Interviewer: The target is a helicase-associated domain-containing protein from Streptomyces: MKGSGPFLRGLAALQQYAQREGHVRVPRQWTEHLPTASTGAAGAAEGGGDVSAVRLGVWLSNTRQRRENLTGEQRQALAALGVDWAA

The starting nanobody, numbered sequentially along its chain, is: QVQLQESGGGLVQAGGSLRLSCATSTHIYSVPATAWFRQAPGKEREFVAVLYNFTGHTDYANSVKNRFTISRDNAKNTVYLQMNSLKPEDTAVYYCAAGRRYRSKNVRDSIDNWGQGTQVTVSS

Here is the predicted structure of the unmutated complex.
């Protein structure tokens, strides 16, 4: 899929939200946490950058605002998850 | 229109293994979930396994947990069902299934495309 890892990470967060909530009406300030693989606690502590966290509400809003820049595949993926404006 | 084509069915003795393949006509990311269902003679089509394409999350019917594994190869637009420790009760036509649009938490409610099916027969 054209558009790199950040877009795919957004899609994963959105799919997780939709599976849990049954819809994709994501609050603007919502942060979704993706599962991380077990660390086994090599002593790693999370710093200020939690790579498992996605600011999903902002991400979805920004994606809508810039929707003319989406590829056909990206638009289809959003529509498939129930995003109405992507249809 | 997503087209789904199953392959890999056949006859196998109990305890044996088979791998089913489901090739899709489009990029797998156009489909939020791909699932396997099966139907034994005289029974309703039942859920076997699902792969959620963006999260990578999988889920299985209790009757096949720890014996079956669903996976995919994105380069080939293909989803697999690895079936190990097969039992005569697993005898059925196996269907690949996909939903082009998410409709609910229930996988079956989101399915709008089915393959033609592939026969798996497990002899005792």
């Amino acid at each position: 899929m054209k558009g790199s890892g950040p877009f795919l990470r957004g899609l994963a967060a959105l799919q997780q939200y939709a599976q849990r909530e049954g819809h994709v009406r994501v609050p603007r300030q919502w942060t979704e946490h993706l599962p991380t693989a077990s660390t086994g606690a090599a002593g790693a502590a999370e710093g200020g950058g939690d790579v498992s966290a996605v600011r999903l509400g902002v991400w979805l809003s920004n994606t809508r605002q810039r929707r003319e820049n989406l590829t056909g595949e990206q638009r289809q993926a959003l529509a498939a998850l129930g995003v109405d404006w992507a249809a | 229109q997503v087209q789904l084509q199953e392959s890999g069915g056949g006859l196998v003795q109990a305890g044996g293994s088979l791998r089913l393949s489901c090739a899709t006509s489009t990029h797998i990311y156009s489909v939020p979930a791909t699932a396997w269902f099966r139907q034994a003679p005289g029974k309703e089509r039942e859920f076997v396994a699902v792969l959620y394409n963006f999260t990578g999350h999988t889920d299985y019917a209790n009757s096949v947990k720890n014996r079956f594994t669903i996976s995919r190869d994105n380069a080939k637009n293909t989803v697999y069902l690895q079936m190990n420790s097969l039992k005569p009760e697993d005898t059925a036509v196996y269907y690949c299934a996909a939903g082009r649009r998410y409709r609910s938490k229930n996988v079956r409610d989101s399915i709008d495309n089915w393959g033609q099916g592939t026969q798996v027969t497990v002899s005792s």

Designer: Every structure and outcome here is a model's prediction, with no binding measurements behind it.

Interviewer: The first step is P32V/N53I in the nanobody. What happens?

Designer: The modelled interaction gets stronger, so this becomes the baseline. In CDR1, Val32 keeps proline's backbone hydrogen bond to target Gln15 and its contact with Ala80. It also reaches target Leu81, a natural partner for a branched hydrophobic side chain, while binder Tyr102 loses that contact. Ile53, in CDR2, only grazes Gln15, as asparagine does. The mutations arrive together, so neither can take sole credit.

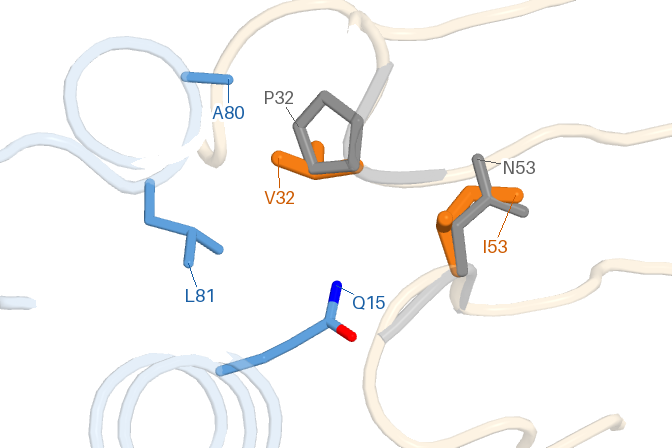
P32V/N53I near target Gln15, Ala80 and Leu81, with old side chains in gray, new ones in orange and target residues in blue. These views use one predicted model apiece and draw its polar contacts as dashes; the text follows the consensus of the predictions, so the two can differ.

Interviewer: What about V32L/Y102S?

Designer: That weakens the modelled interaction, and the baseline stays. Leu32 makes the same contacts as valine. In CDR3, Tyr102 lies against target Ala18, Gln19 and Gly22, with hydrogen bonds to the backbones of Gln19 and Ala80. Serine merely brushes Ala18 and Gln19, and binder Lys105 loses target Arg20. Giving up the ring's broad surface is the likely cost.

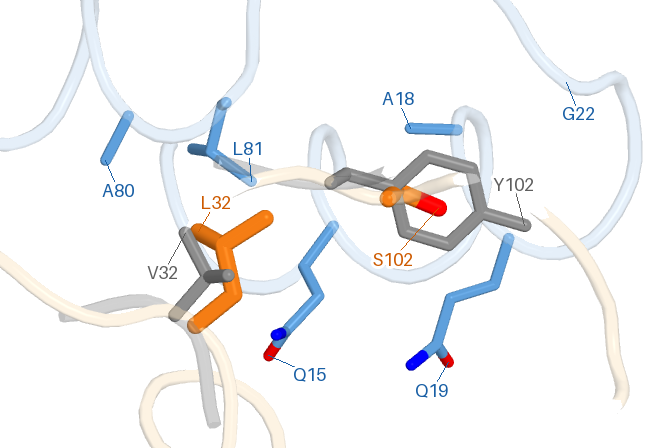
V32L/Y102S with target Gln15, Ala18, Gln19, Gly22, Ala80 and Leu81.

Interviewer: And F54Y, in CDR2?

Designer: The modelled interaction is essentially unchanged, so Phe54 stays. Its ring sits among target Leu8, Leu11, Gln15, Ala77 and Leu81, a largely hydrophobic helical patch, and it has a backbone hydrogen bond to Gln15. Tyrosine keeps that bond and trades Leu8 and Ala77 for Ala12, while binder Tyr102 regains Leu81. The site seems to tolerate the added hydroxyl.

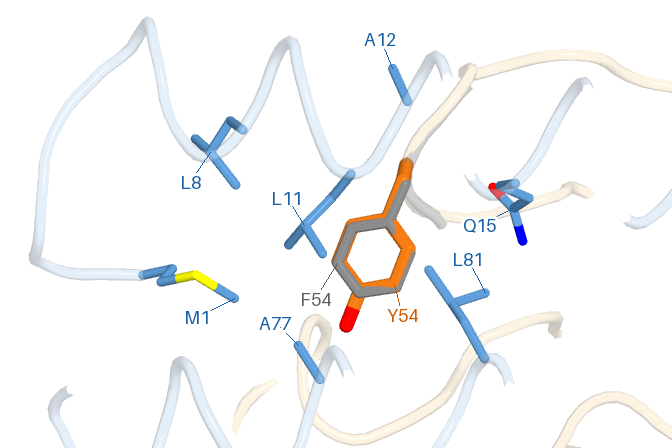
F54Y with target Met1, Leu8, Leu11, Ala12, Gln15, Ala77 and Leu81.

Interviewer: How does S30Y/F54L fare?

Designer: The modelled interaction gets much weaker, and the pair is dropped. The model cannot place the nanobody reliably, so there are no new contacts to read. Leucine may cover the hydrophobic patch less well than Phe54's flat ring. Alternatively, tyrosine may be too bulky in place of CDR1's Ser30, which just skims target Gln76.

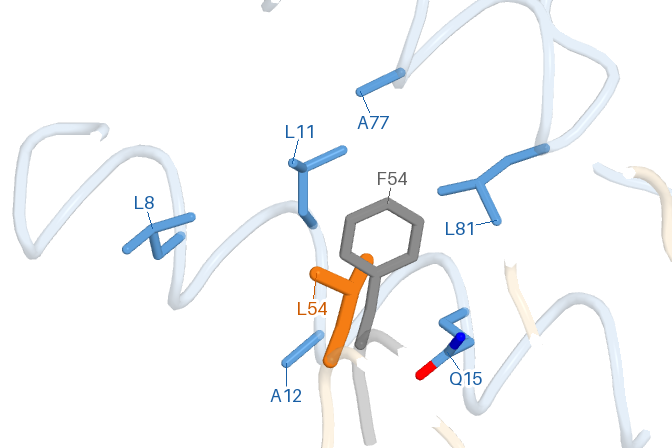
F54L with target Leu8, Leu11, Ala12, Gln15, Ala77 and Leu81.

Interviewer: What does V32L do alone?

Designer: It leaves the modelled interaction about level, and valine is kept. Both side chains meet target Ala80 and Leu81, with the same backbone bond to Gln15. This points to Y102S as the cause of the loss in the second step.

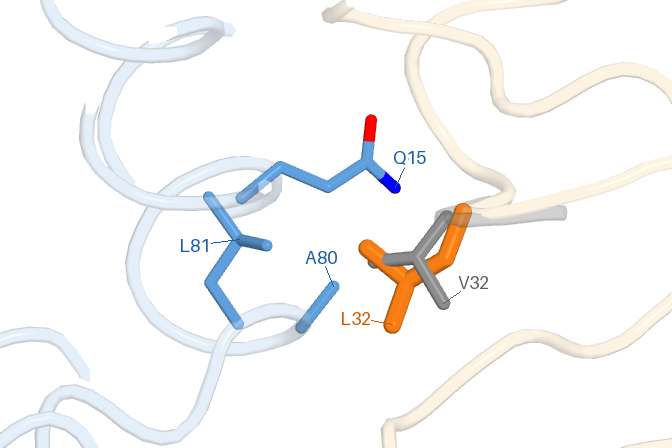
V32L with target Gln15, Ala80 and Leu81.

Interviewer: Next is I53M/F54M.

Designer: A far weaker modelled interaction results, with no dependable placement, so the baseline holds. Binder Ile53 hardly meets the target, whereas Phe54 is well embedded. Methionine is hydrophobic but flexible, and may be a poor substitute for a rigid ring, though the mutation at 53 could also disturb the loop.

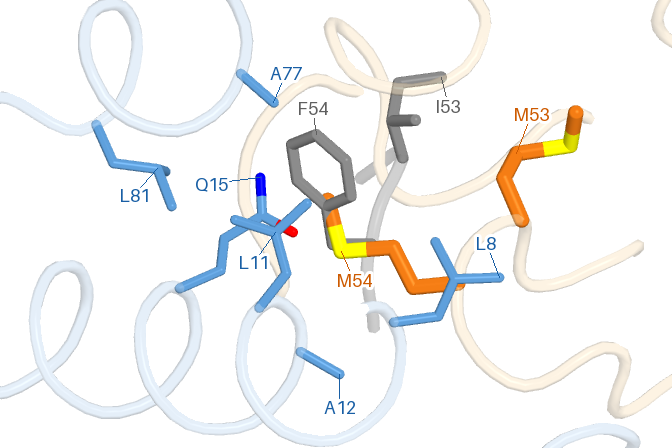
I53M/F54M with target Leu8, Leu11, Ala12, Gln15, Ala77 and Leu81.

Interviewer: And histidines at both sites, I53H/F54H?

Designer: Here too the modelled interaction weakens sharply, and neither is kept. The binding arrangement is uncertain. Histidine supplies a ring, but a smaller, more polar one that plausibly suits the target's leucines less than Phe54 does. Its effect cannot be separated from that of His53.

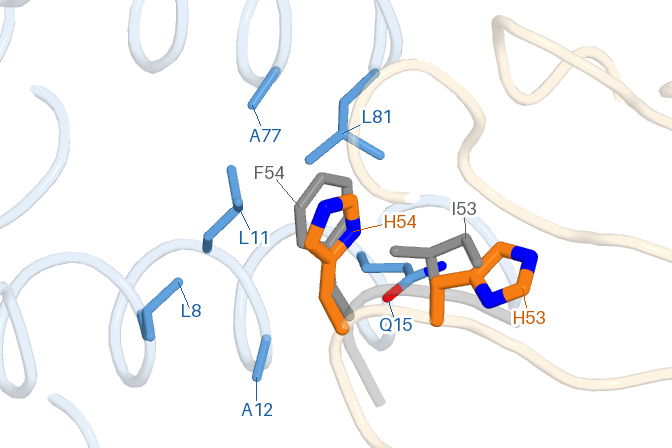
I53H/F54H with target Leu8, Leu11, Ala12, Gln15, Ala77 and Leu81.

Interviewer: What comes of F54Y/R100G?

Designer: There is no real change in the modelled interaction, or to the baseline. Tyr54 keeps the backbone bond to target Gln15 and most of phenylalanine's partners, exchanging Leu8 for Ala12. In CDR3, arginine and glycine at 100 both make only glancing contact with target Ala80.

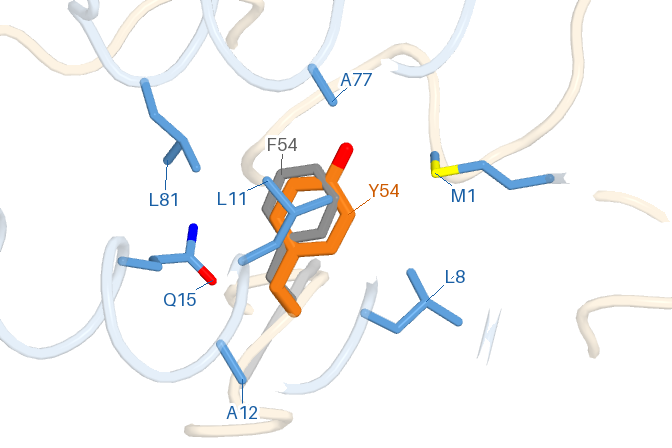
F54Y with target Met1, Leu8, Leu11, Ala12, Gln15, Ala77 and Leu81.

Interviewer: Then Y52I/R100Y?

Designer: The modelled interaction becomes much weaker, so both are discarded. Tyr52, in CDR2, rests against target Gln19, and isoleucine may lack the reach to replace it. Tyrosine at 100 could also upset CDR3. Without a trustworthy complex, these remain guesses.

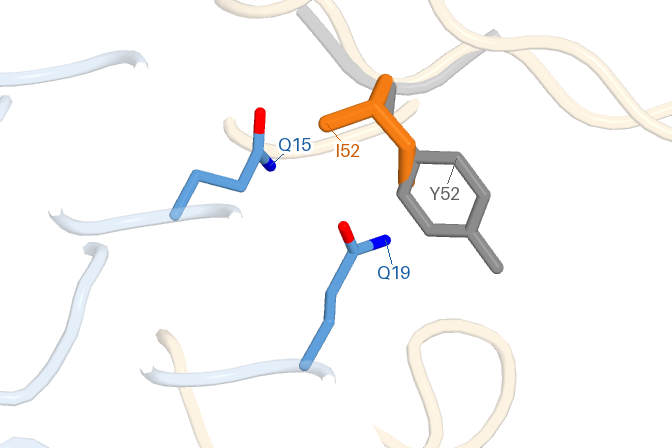
Y52I laid onto the earlier design's pose, with target Gln15 and Gln19.

Interviewer: What about K105R, in CDR3?

Designer: This strengthens the modelled interaction and joins the baseline. Lysine leans against target Arg20. Arginine hydrogen-bonds to the backbones of Arg20 and Glu21 and touches Gly22, where the helix gives way to a loop. Helix ends expose carbonyl oxygens, which probably suit arginine's broad, hydrogen-donating tip. Binder Tyr102 also exchanges its contact with Gln19 for one with Leu81.

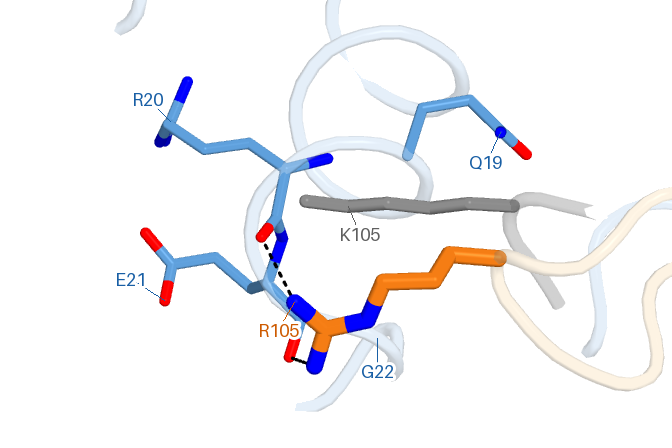
K105R with target Gln19, Arg20, Glu21 and Gly22.

Interviewer: From there, F54N/R101D?

Designer: The modelled interaction turns far weaker, and the baseline stands. No convincing complex emerges. Asparagine offers a small polar group where Phe54 meets the target's leucines, which is probably unfavorable. Binder Arg101 scarcely reaches target Ala80, but reversing its charge could matter too.

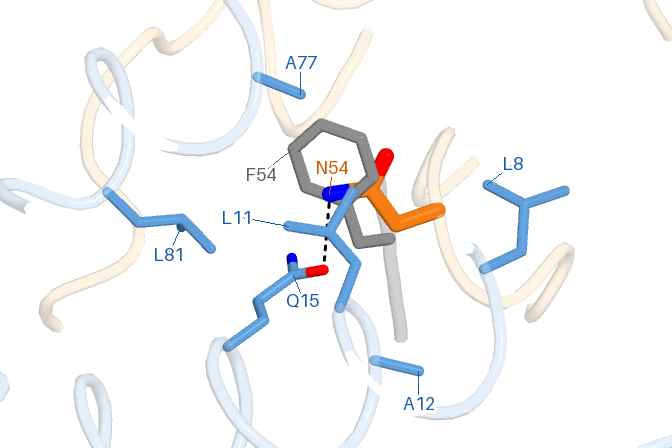
F54N with target Leu8, Leu11, Ala12, Gln15, Ala77 and Leu81.

Interviewer: How about F54W/Y102S?

Designer: They make the modelled interaction much weaker and are not carried forward. The nanobody's position is unresolved. Serine removes the Tyr102 ring, which now lies against target Ala18, Gly22 and Leu81. Tryptophan may also be too large for the Phe54 site, but with Y102S already suspect, it cannot be judged separately.

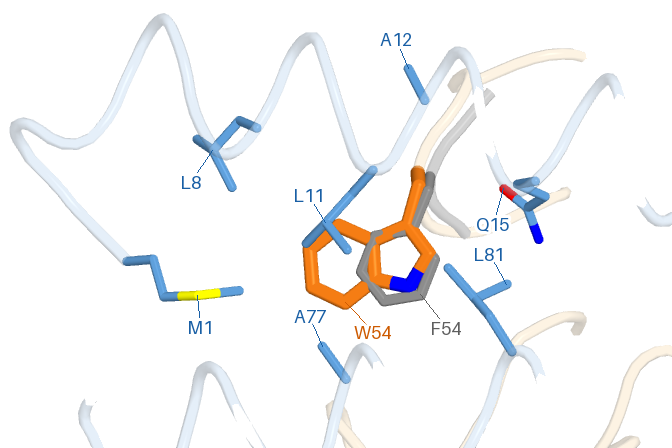
F54W with target Met1, Leu8, Leu11, Ala12, Gln15, Ala77 and Leu81.

Interviewer: And S30R/R100G?

Designer: The modelled interaction weakens greatly, leaving the baseline in place. Arg30 makes fuller contact with target Gln76 than serine does, and Gly100 stays marginal at Ala80. However, the nanobody shifts, and its Tyr102 loses contact with Gly22 and hydrogen bonds to the backbones of Ala18 and Ala80. The new contact apparently does not compensate.

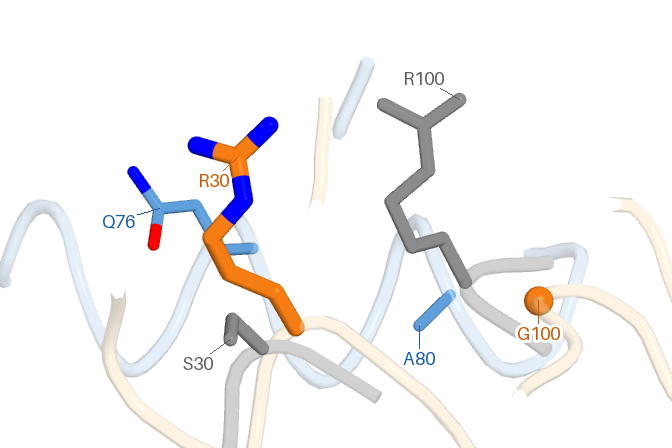
S30R/R100G with target Gln76 and Ala80.

Interviewer: What does R100P/Y102R give?

Designer: A much weaker modelled interaction, so it is set aside. The model finds no placement it trusts. Proline restricts the backbone and could bend CDR3, while arginine replaces Tyr102's ring with a flexible, charged chain beside target Ala18 and Leu81. Either could be responsible.

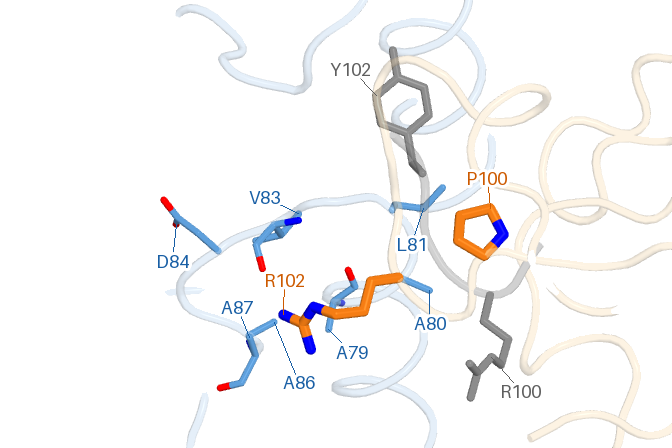
R100P/Y102R laid onto the earlier design's pose, with target Ala79, Ala80, Leu81, Val83, Asp84, Ala86 and Ala87.

Interviewer: And R100G by itself?

Designer: The modelled interaction gets far weaker, so Arg100 stays. Its own slight contact with target Ala80 explains little. Elsewhere in the binder, Tyr102 loses Leu81 and its backbone bond to Ala80, and Arg105 loses its bond to Glu21. This happens as Tyr102 gains target Gln19 and binder His27 bonds to target Glu73. Glycine may loosen CDR3, yet it is tolerated in the earlier design with Tyr54 and Lys105, so the cost seems to depend on context.

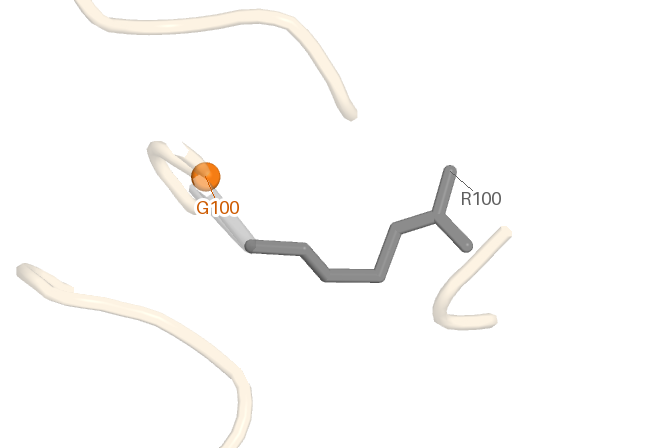
R100G, with no target residue close enough to be drawn.

Interviewer: What happens with F54Y/Y102F?

Designer: The modelled interaction grows stronger, and both enter the baseline. Tyr54 gains target Leu8 and Ala12, gives up Ala77 and keeps Leu11, Gln15 and Leu81. Phe102 loses tyrosine's hydrogen bonds to the backbones of Ala18 and Gly22, but still lies against them and Leu81, and keeps its backbone bond to Ala80. Binder Arg105 gains Gln19 and loses its bond to Glu21. The ring at 102 seems to matter more than the hydroxyl. F54Y is neutral on an earlier baseline and Y102F is never tried alone, so the gain belongs to the pair.

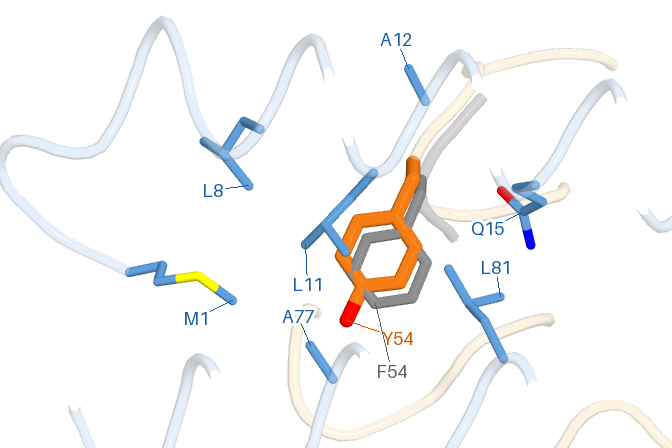
F54Y with target Met1, Leu8, Leu11, Ala12, Gln15, Ala77 and Leu81.

Interviewer: Which design is best overall?

Designer: This last one, carrying P32V/N53I/F54Y/Y102F/K105R. Its modelled interaction is far stronger than the starting design's, and the interface is confidently predicted. Its sequence is: QVQLQESGGGLVQAGGSLRLSCATSTHIYSVVATAWFRQAPGKEREFVAVLYIYTGHTDYANSVKNRFTISRDNAKNTVYLQMNSLKPEDTAVYYCAAGRRFRSRNVRDSIDNWGQGTQVTVSS

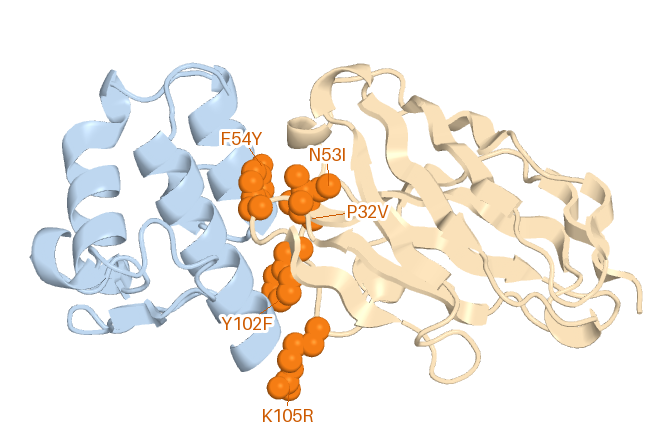
The final complex, with the target in pale blue, the binder in pale orange and side chains that differ from the start as orange spheres.

Interviewer: So what does this target want from a binder?

Designer: The predictions favor phenylalanine or tyrosine at binder position 54, against target Leu11, Gln15 and Leu81, and another such ring at 102, against Ala18, Gly22 and Leu81. They favor valine or leucine at 32, beside Ala80 and Leu81, and arginine at 105, bonding to the backbone at Arg20. Target Gln15 is the hub, with backbone hydrogen bonds involving binder residues 32, 54 and Thr55. Binder Tyr52 covers Gln15 and Gln19, and Tyr29 meets Leu8.

They disfavor serine at 102 and, less certainly, anything but phenylalanine or tyrosine at 54, since the other replacements there all come paired with another mutation. They also favor keeping Arg100: a residue that hardly meets the target may still support the loop that does.